User: How can an antibody grip a patch where greasy side chains and exposed backbone lie among acidic residues? The target is an addiction module antidote protein of the HigA family, from an unclassified Stenotrophomonas.

Target: MSNVTSLLPVRPGTFLVEKYMVPMGISIDELATDLRVSPALVADIIAGRKGVSAETAMRLGRYFRTTYQFWFQMQLDYDMHDARIKYADSVDRIEPMEGRKVPPSADVLRFRR

Starting antibody Fv: VH: DVQLQESGPSLVKPSQTLSLTCSVTGDLSRFFYLSWIRKFPGNRLEYMGYVLVFGSTYYNPSLKSRISITRDTSKNQYYLDLNSVTTEDTATYYCANSLPAYWGQGTLVTVSA VL: DIVLTQSPATLSVTPGNSVSLSCRASQSVEMFLHWYQQKSHESPRLLIKAAEKKASGIPSRFSGSGSGTDFTLSINSVETEDFGMYFCQQSDSSPATFGGGTKLEIK

Backbone model:
Amino acid sequence: MSNVTSLLPVRPGTFLVEKYMVPMGISIDELATDLRVSPALVADIIAGRKGVSAETAMRLGRYFRTTYQFWFQMQLDYDMHDARIKYADSVDRIEPMEGRKVPPSADVLRFRR
Amino acid sequence: DVQLQESGPSLVKPSQTLSLTCSVTGDLSRFFYLSWIRKFPGNRLEYMGYVLVFGSTYYNPSLKSRISITRDTSKNQYYLDLNSVTTEDTATYYCANSLPAYWGQGTLVTVSA
Amino acid sequence: DIVLTQSPATLSVTPGNSVSLSCRASQSVEMFLHWYQQKSHESPRLLIKAAEKKASGIPSRFSGSGSGTDFTLSINSVETEDFGMYFCQQSDSSPATFGGGTKLEIK
């Protein structure tokens, strides 16, 4: 929550191009081959036509030696920021559910091992 | 393959704007960015910046607000504008791609009164 | 900015002999160091990317090595077509920067 409101997140495709592909001279075809995906998928991601899926995030993380979550979290942060800009007013019109009790105490949750 | 060709004036007066065009032809299916690089007398190379086909730009901080790199994707042309030039901006200007692996032929621009 | 220092500035060699060109970075650039060749009246040509990976079409006599701050371009059995300028470039830190070049000339 606080990350989205305090940061200006970047689209993963933009990050991919600016931090890896341009500086390292990696072509679309070279990256697609190394990730074992289609060149079309790589082109769509860098153009912003597609987001990074969890599977693609795992492939990027393996290849660039990041955590698998690194790319997917960046996508999440971007999507939440974008959604806030677009939908905050309509979401604010939803009335919170009344009367919902919280789950039983933390002791019950600890037994789920 | 991709072919790059620079065009523009060979002489610019101090304080004016240097404007160059890079025309891009060939197989553009994997073309996603265009860089500008200049070579000063004495063989010193400077990376000036790039523009992505999709609009984002990067500029060398040494050029600050003097530089603008733009494009017209319908014409496959990319533009360099450098404002407030001095004799120190005399150089051979190249457009380039892929780290870069593809370079235009270069165009000498002389800045003199 | 990261300063790349190339040495020697000029290297004279008889064709058939082997040479090594040095590029030293002012701070680590990891493996993000690239080598270019520029012959007289030509545009630069990428030889080696990411310290050791030959670009497409580059003859086997060219090789690169190093990481961090010290990098070497090696040319085994120099041919007459190899004479010209050689530049290193780093892309680890913005802005990307180039070395001052080494001129390879006939002895």

Advisor: It has to cover the nonpolar surface while leaving nearby polar groups with partners or access to water. All structures and binding effects here are computed predictions that only experiments could confirm.

Numbering is sequential along each chain. Antibody residues are marked heavy or light, and unmarked residues are the target's. Each variant is built on and compared with the template, the best design so far.

User: In the starting design, heavy Arg30 forms a salt bridge with Asp29 and touches Ile28 and Pro39, while heavy Phe54 rests on Ile46 and Ala47. What do heavy Arg30Asn and heavy Phe54Asn do?

Advisor: The variant ranks better and becomes the template. Heavy Asn30, in CDR-H1, hydrogen-bonds to the Asp29 side chain and the backbone of Ile28 and Asp29. Heavy Asn54, in CDR-H2, bonds to Thr14 and the Ile46 backbone while still touching Ala47. Small amides plausibly suit these polar edges, though neither substitution can be credited alone.

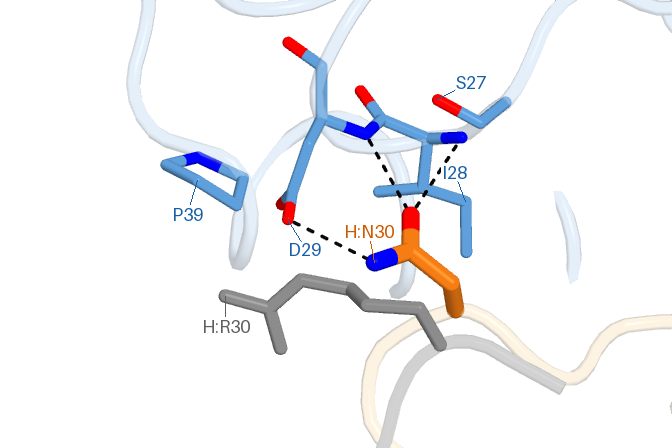
Heavy Arg30Asn near Ile28, Asp29 and Pro39, with the old side chain gray, the new one orange and target residues blue. Here and below, any dashes link polar atoms that lie close in one sampled model; the text follows the consensus of the predictions, so the two can differ.

User: Heavy Ser29 grazes Ile28, and heavy Phe32 nestles among Val17, Met21, Ile28 and Ile46. What about heavy Ser29Ile with heavy Phe32Trp?

Advisor: This ranks far worse. No reliable binding geometry emerges, so the new contacts are unknown. Tryptophan may be too large for the space that phenylalanine fills.

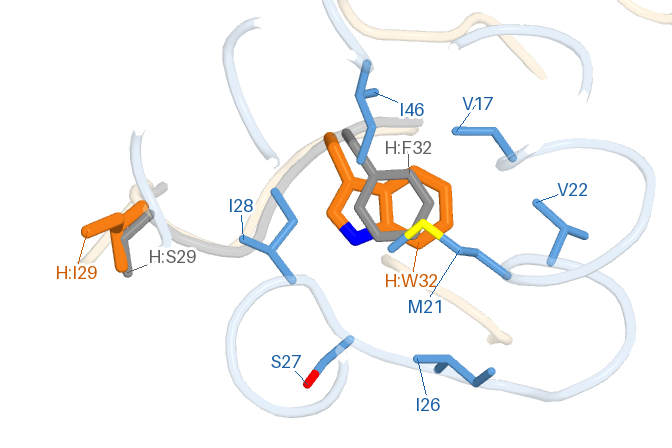
Heavy Phe32Trp and heavy Ser29Ile with Val17, Met21, Ile28 and Ile46.

User: Heavy Asn30 bonds to Ile28 and Asp29, and heavy Leu99 in CDR-H3 lies against Gly25. How do heavy Asn30Tyr and heavy Leu99Tyr fare?

Advisor: They rank far worse, and the antibody cannot be placed with confidence. Two bulky rings may be hard to fit so close to the target's backbone.

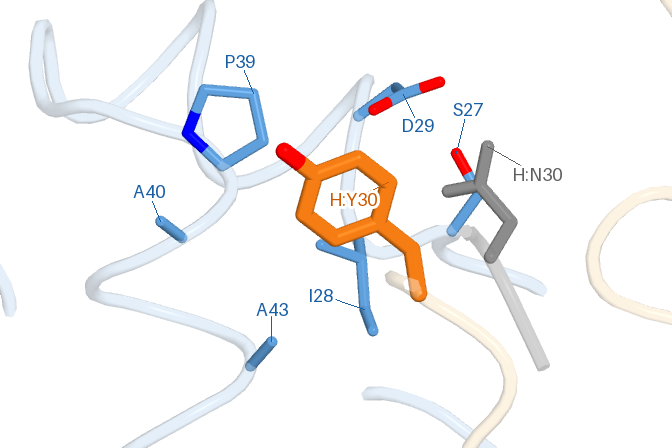
Heavy Asn30Tyr with Ile28, Asp29 and Pro39.

User: Suppose those positions take heavy Asn30Asp and heavy Leu99Met, along with heavy Val53Pro, where valine touches Ala47?

Advisor: That variant ranks far worse, with no dependable model of the complex. The added aspartate could repel Asp29, and proline could distort CDR-H2, but the three effects cannot be separated.

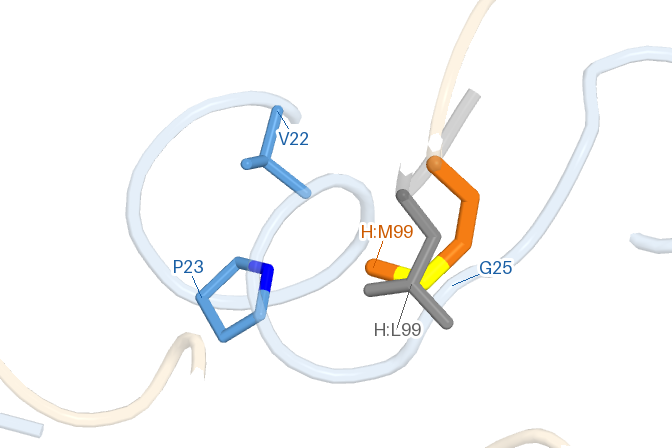
Heavy Leu99Met with Val22, Pro23 and Gly25.

User: In CDR-H2, heavy Tyr50 leans on Glu18, and heavy Leu52 covers Thr14 and Val17. What follows from heavy Tyr50Glu and heavy Leu52Glu?

Advisor: The pair ranks far worse and leaves the binding mode uncertain. It probably costs too much to trade nonpolar cover for two negative charges near Glu18.

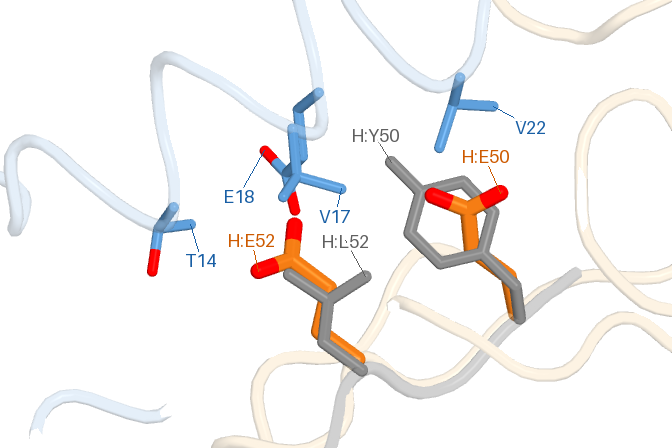
Heavy Leu52Glu and heavy Tyr50Glu with Thr14, Val17, Glu18 and Val22.

User: And heavy Asn30Phe with heavy Leu52Tyr, changing the partner of Asp29 and the cover over Thr14 and Val17?

Advisor: These rank far worse too, without a trustworthy pose. Phenylalanine cannot make the amide's hydrogen bonds, and either ring might crowd the interface.

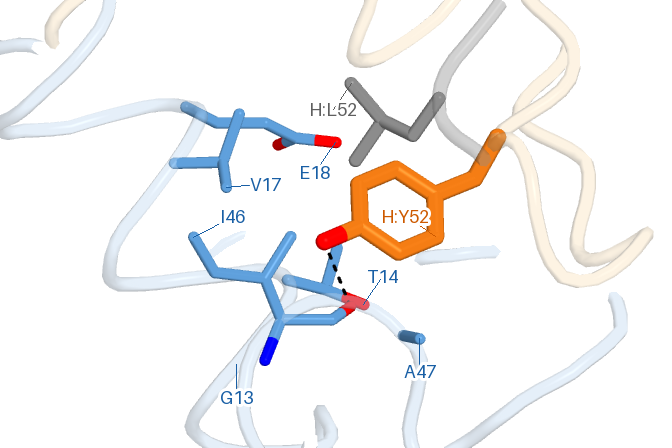
Heavy Leu52Tyr with Thr14, Val17, Glu18 and Ile46.

User: Light Phe32 in CDR-L1 touches Met24. The framework residue light Lys49 pairs with Glu30 and bonds to the Gly25 backbone. What if light Phe32Met and light Lys49Glu accompany heavy Asn30Leu, beside Asp29?

Advisor: The result ranks far worse, and its contacts cannot be read reliably. Reversing the charge facing Glu30 is a likely contributor, as is losing the hydrogen bonds of heavy Asn30.

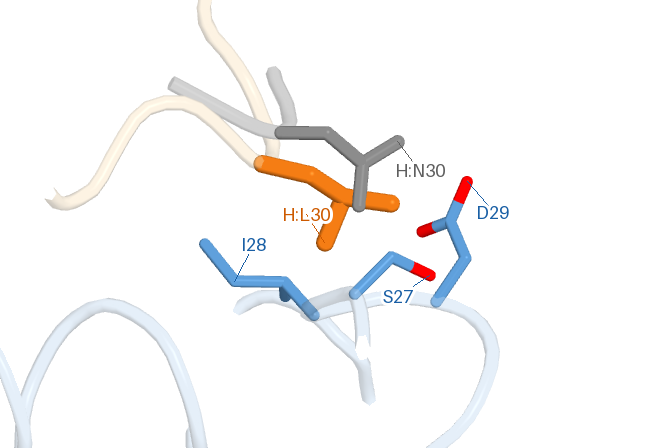
Heavy Asn30Leu with Ser27, Ile28 and Asp29.

User: Heavy Tyr33 rests on Val22, and heavy Leu99 on Gly25. How about heavy Tyr33Phe and heavy Leu99Glu?

Advisor: This variant ranks worse. Heavy Phe33 keeps the Val22 contact, but heavy Glu99 sits close to Glu30, suggesting repulsion. Heavy Asn30 also loses its bond to the Ile28 backbone, and heavy Tyr50 leaves Glu18.

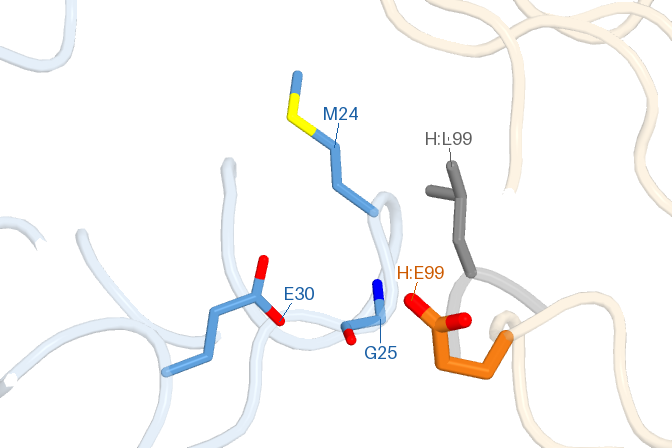
Heavy Leu99Glu with Met24, Gly25 and Glu30.

User: Heavy Ser56 hydrogen-bonds to Thr14, while heavy Leu52 touches Thr14 and Val17. What happens with heavy Leu52Phe and heavy Ser56Lys?

Advisor: Together they rank worse. The ring reaches Val17, Glu18 and Val22, and the lysine forms a salt bridge with Glu18. However, heavy positions 52, 54 and 56 all lose interactions with Thr14, and heavy Val53 leaves Ala47. The new contacts seem not to repay this loosening of CDR-H2.

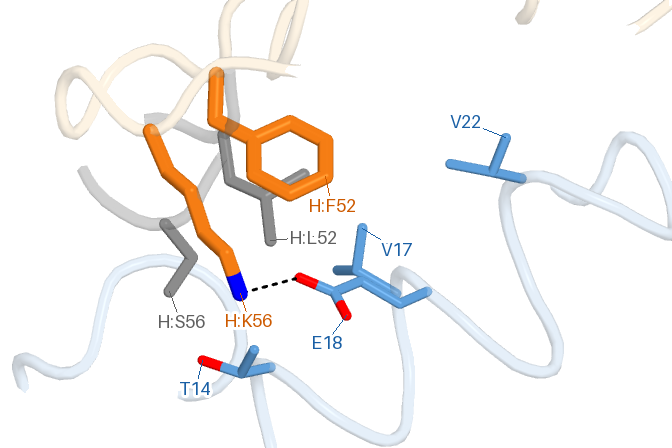
Heavy Leu52Phe and heavy Ser56Lys with Thr14, Val17, Glu18 and Val22.

User: What about heavy Ser56Asp at that Thr14 contact, with light Phe32Ala, where the ring touches Met24?

Advisor: It ranks far better and is the new template. Heavy Asp56 keeps the hydrogen bond, sits against Thr14 and adds a salt bridge with Arg11. Heavy Asn54 also reaches Arg11, and heavy Tyr50 bonds to Glu18. Light Ala32 only skims Pro23 and Met24, while light Met31 picks up Met24. Pairing with Arg11 is an attractive explanation, but removing the ring may also let the light chain settle.

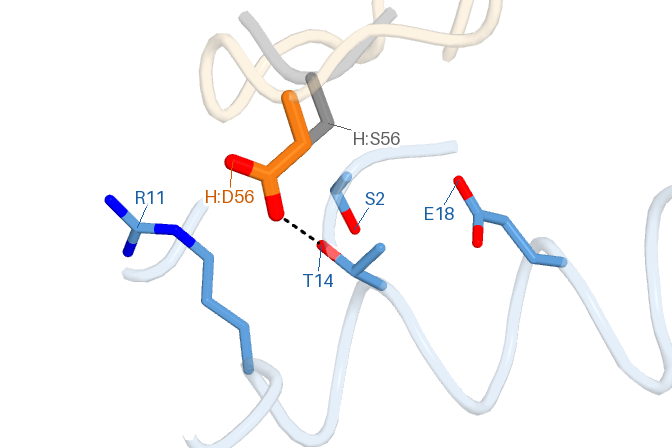
Heavy Ser56Asp with Arg11, Thr14 and Glu18.

User: Heavy Ala101 and light Ser94, in the two CDR3 loops, have no lasting target contact. Do heavy Ala101Leu and light Ser94Lys matter?

Advisor: The variant ranks about the same, so the template stays. Heavy Leu101 finds no steady partner, while light Lys94 forms a salt bridge with Glu18. That pairing may only just repay the cost of shedding water and ordering a flexible side chain.

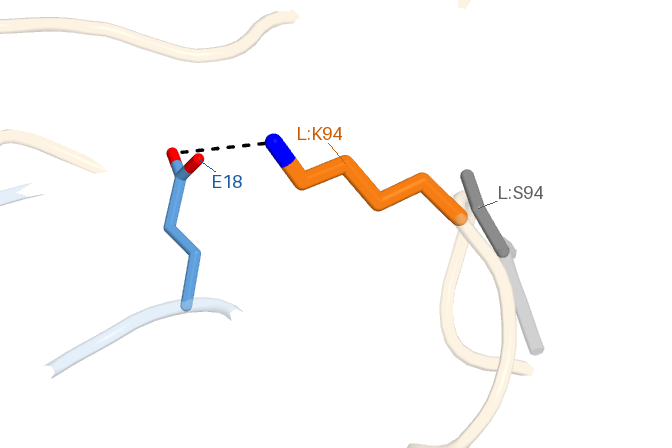
Light Ser94Lys with Glu18.

User: Heavy Asn30 still bonds to Ile28 and Asp29, heavy Tyr58 brushes Glu18, and light Lys49 holds Gly25 and Glu30. How do heavy Asn30Tyr, heavy Tyr58Met and light Lys49Gln compare?

Advisor: They rank far worse, with no convincing placement on the target. Glutamine cannot keep the salt bridge, and tyrosine may fit poorly beside Asp29. Either could account for the drop.

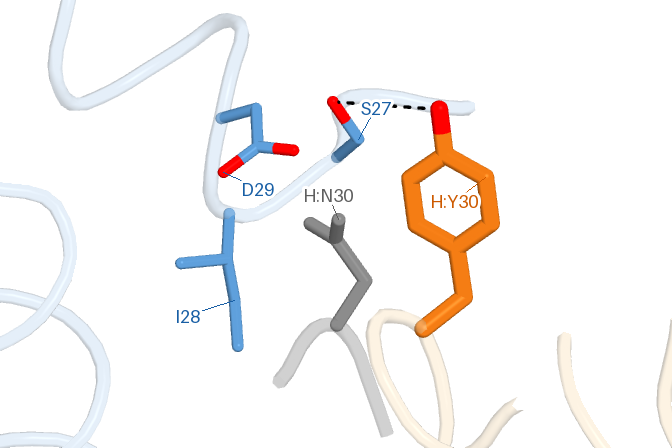
Heavy Asn30Tyr with Ser27, Ile28 and Asp29.

User: Heavy Phe32 occupies the nonpolar cluster, heavy Val53 touches Ala47, and light Ser91 in CDR-L3 bonds to the Pro23 backbone. What of heavy Phe32Ile, heavy Val53Met and light Ser91Met?

Advisor: This combination ranks worse. Heavy Ile32 keeps Val17 and Ile28 but misses Met21 and Ile46, heavy Met53 hardly reaches Ala47, and light Met91 shifts to Val22. Heavy Tyr50 also loses Glu18. Incomplete filling of the cluster is one plausible cause.

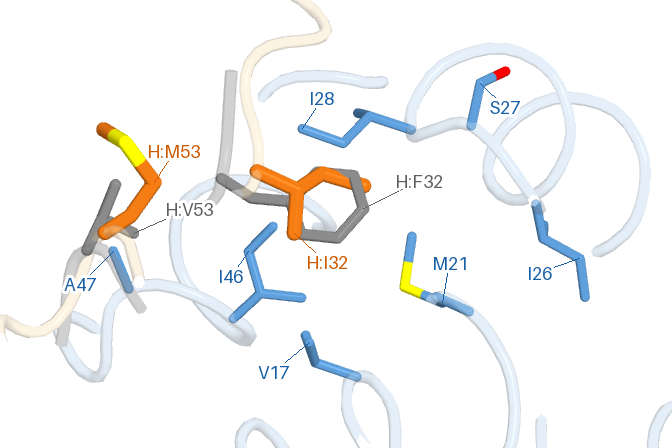
Heavy Phe32Ile and heavy Val53Met with Val17, Met21, Ile28, Ile46 and Ala47.

User: And heavy Asn30Arg with heavy Tyr58Leu, replacing the amide bonded to Ile28 and Asp29 and the ring that brushes Glu18?

Advisor: The pair ranks better and is carried forward. Heavy Arg30 regains its salt bridge with Asp29 and its packing against Ile28 and Pro39. Heavy Leu58 settles against Glu18, although heavy Tyr50 loses its hydrogen bond there. Since the swap at heavy 30 appears in improvements in both directions, the accompanying substitutions may matter more.

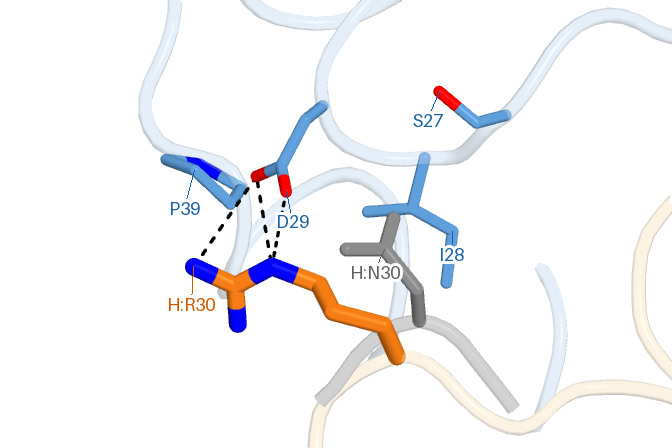
Heavy Asn30Arg with Ile28, Asp29 and Pro39.

User: Heavy Leu52 covers Thr14 and Val17, and light Met31 now only grazes Met24. What do heavy Leu52Gln and light Met31Val give?

Advisor: A variant that ranks worse. Heavy Gln52 keeps both contacts and adds a bond to the Thr14 backbone, and light Val31 meets Met24. Yet packing disappears between heavy Tyr50 and Glu18, heavy Asn54 and Arg11, and light Ala50 and Met24. Those losses, or burying an amide beside Val17, may outweigh the new bond.

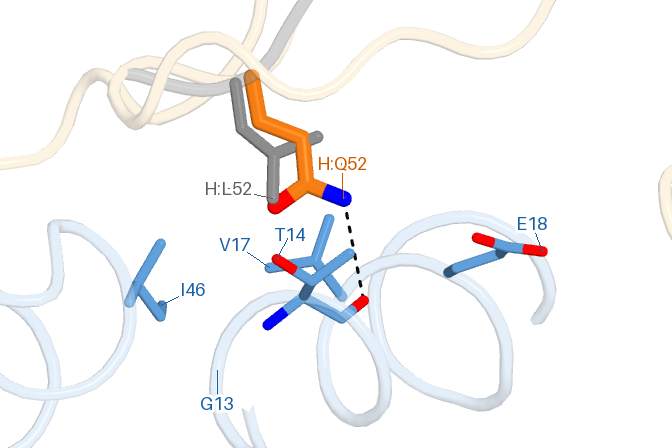
Heavy Leu52Gln with Thr14, Val17 and Glu18.

User: Heavy Phe32 contacts Val17, Met21, Ile28 and Ile46, while light Ala32 skims Pro23 and Met24. How about heavy Phe32Leu and light Ala32Leu?

Advisor: That ranks far worse. Light Leu32 lies against Pro23 and Met24, but heavy Leu32 loses Val17. Heavy Leu52 slips off Thr14, heavy Val53 leaves Ala47, and heavy Asp56 approaches the similarly charged Glu18. Less bulk in the cluster and more on the light chain may shift how the antibody sits.

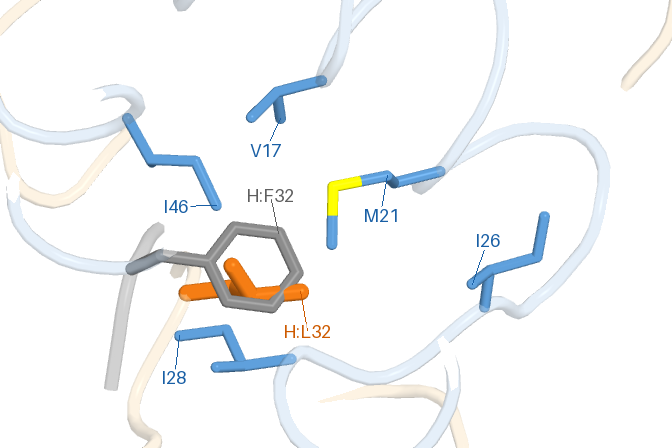
Heavy Phe32Leu with Val17, Met21, Ile28 and Ile46.

User: Heavy Tyr33 touches Val22, heavy Leu99 touches Gly25, and light Ser91 bonds to the Pro23 backbone. What comes of heavy Tyr33Leu, heavy Leu99Val and light Ser91Ala?

Advisor: The variant ranks better and becomes the template. Heavy Leu33 makes only glancing contact with Val17 and Val22, heavy Val99 keeps Gly25, and light Ala91 fits against Val22 and Pro23. Light Ala32 closes on Pro23, and light His34 moves its backbone hydrogen bond from Pro23 to Val22. Smaller side chains may together let this stretch sit more snugly between the chains.

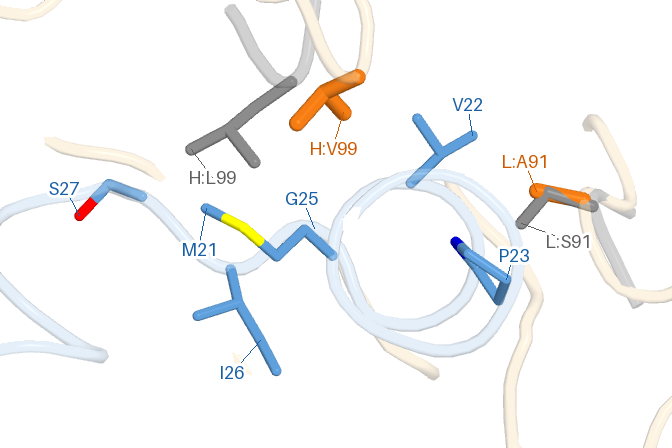
Light Ser91Ala and heavy Leu99Val with Val22, Pro23 and Gly25.

User: Which design is best overall?

Advisor: This latest template, which ranks far better than the start and has a confidently predicted interface. It carries heavy Tyr33Leu, Phe54Asn, Ser56Asp, Tyr58Leu and Leu99Val, plus light Phe32Ala and Ser91Ala.

Final sequence: VH: DVQLQESGPSLVKPSQTLSLTCSVTGDLSRFFLLSWIRKFPGNRLEYMGYVLVNGDTLYNPSLKSRISITRDTSKNQYYLDLNSVTTEDTATYYCANSVPAYWGQGTLVTVSA VL: DIVLTQSPATLSVTPGNSVSLSCRASQSVEMALHWYQQKSHESPRLLIKAAEKKASGIPSRFSGSGSGTDFTLSINSVETEDFGMYFCQQADSSPATFGGGTKLEIK

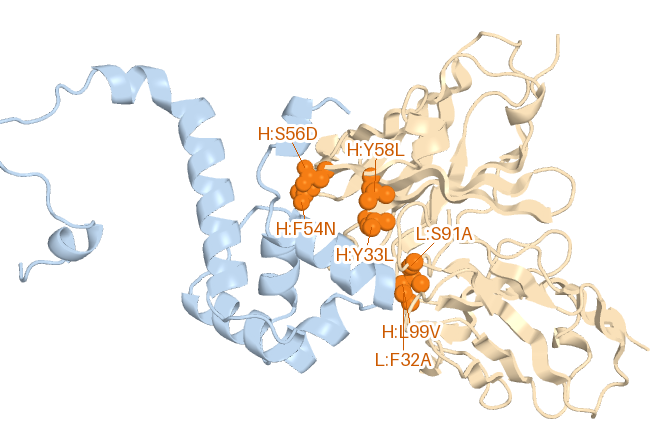
The whole final complex, with the target pale blue, the antibody pale orange and side chains that differ from the start as orange spheres.

User: So what does this target want from a binder?

Advisor: The predictions favor a nonpolar center with matched polar edges, though every variant combines substitutions, so single-position preferences are inferences. At the center, they favor phenylalanine at heavy 32 against Val17, Met21, Ile28 and Ile46, and leucine at heavy 52 over Thr14 and Val17. Along Val22 to Gly25, they favor compact nonpolar residues at heavy 33 and 99 and alanines at light 32 and 91, with light His34 bonding to the backbone.

At the edges, they favor heavy Asn54 and heavy Asp56 near Thr14 and Arg11, heavy Leu58 against Glu18, light Lys49 facing Glu30, and arginine or asparagine at heavy 30 beside Asp29.

They disfavor acids facing Glu18, Asp29 or Glu30, hydrophobic replacements at heavy 30, resizing heavy Phe32, and gaining a salt bridge or hydrogen bond at the expense of the surrounding packing.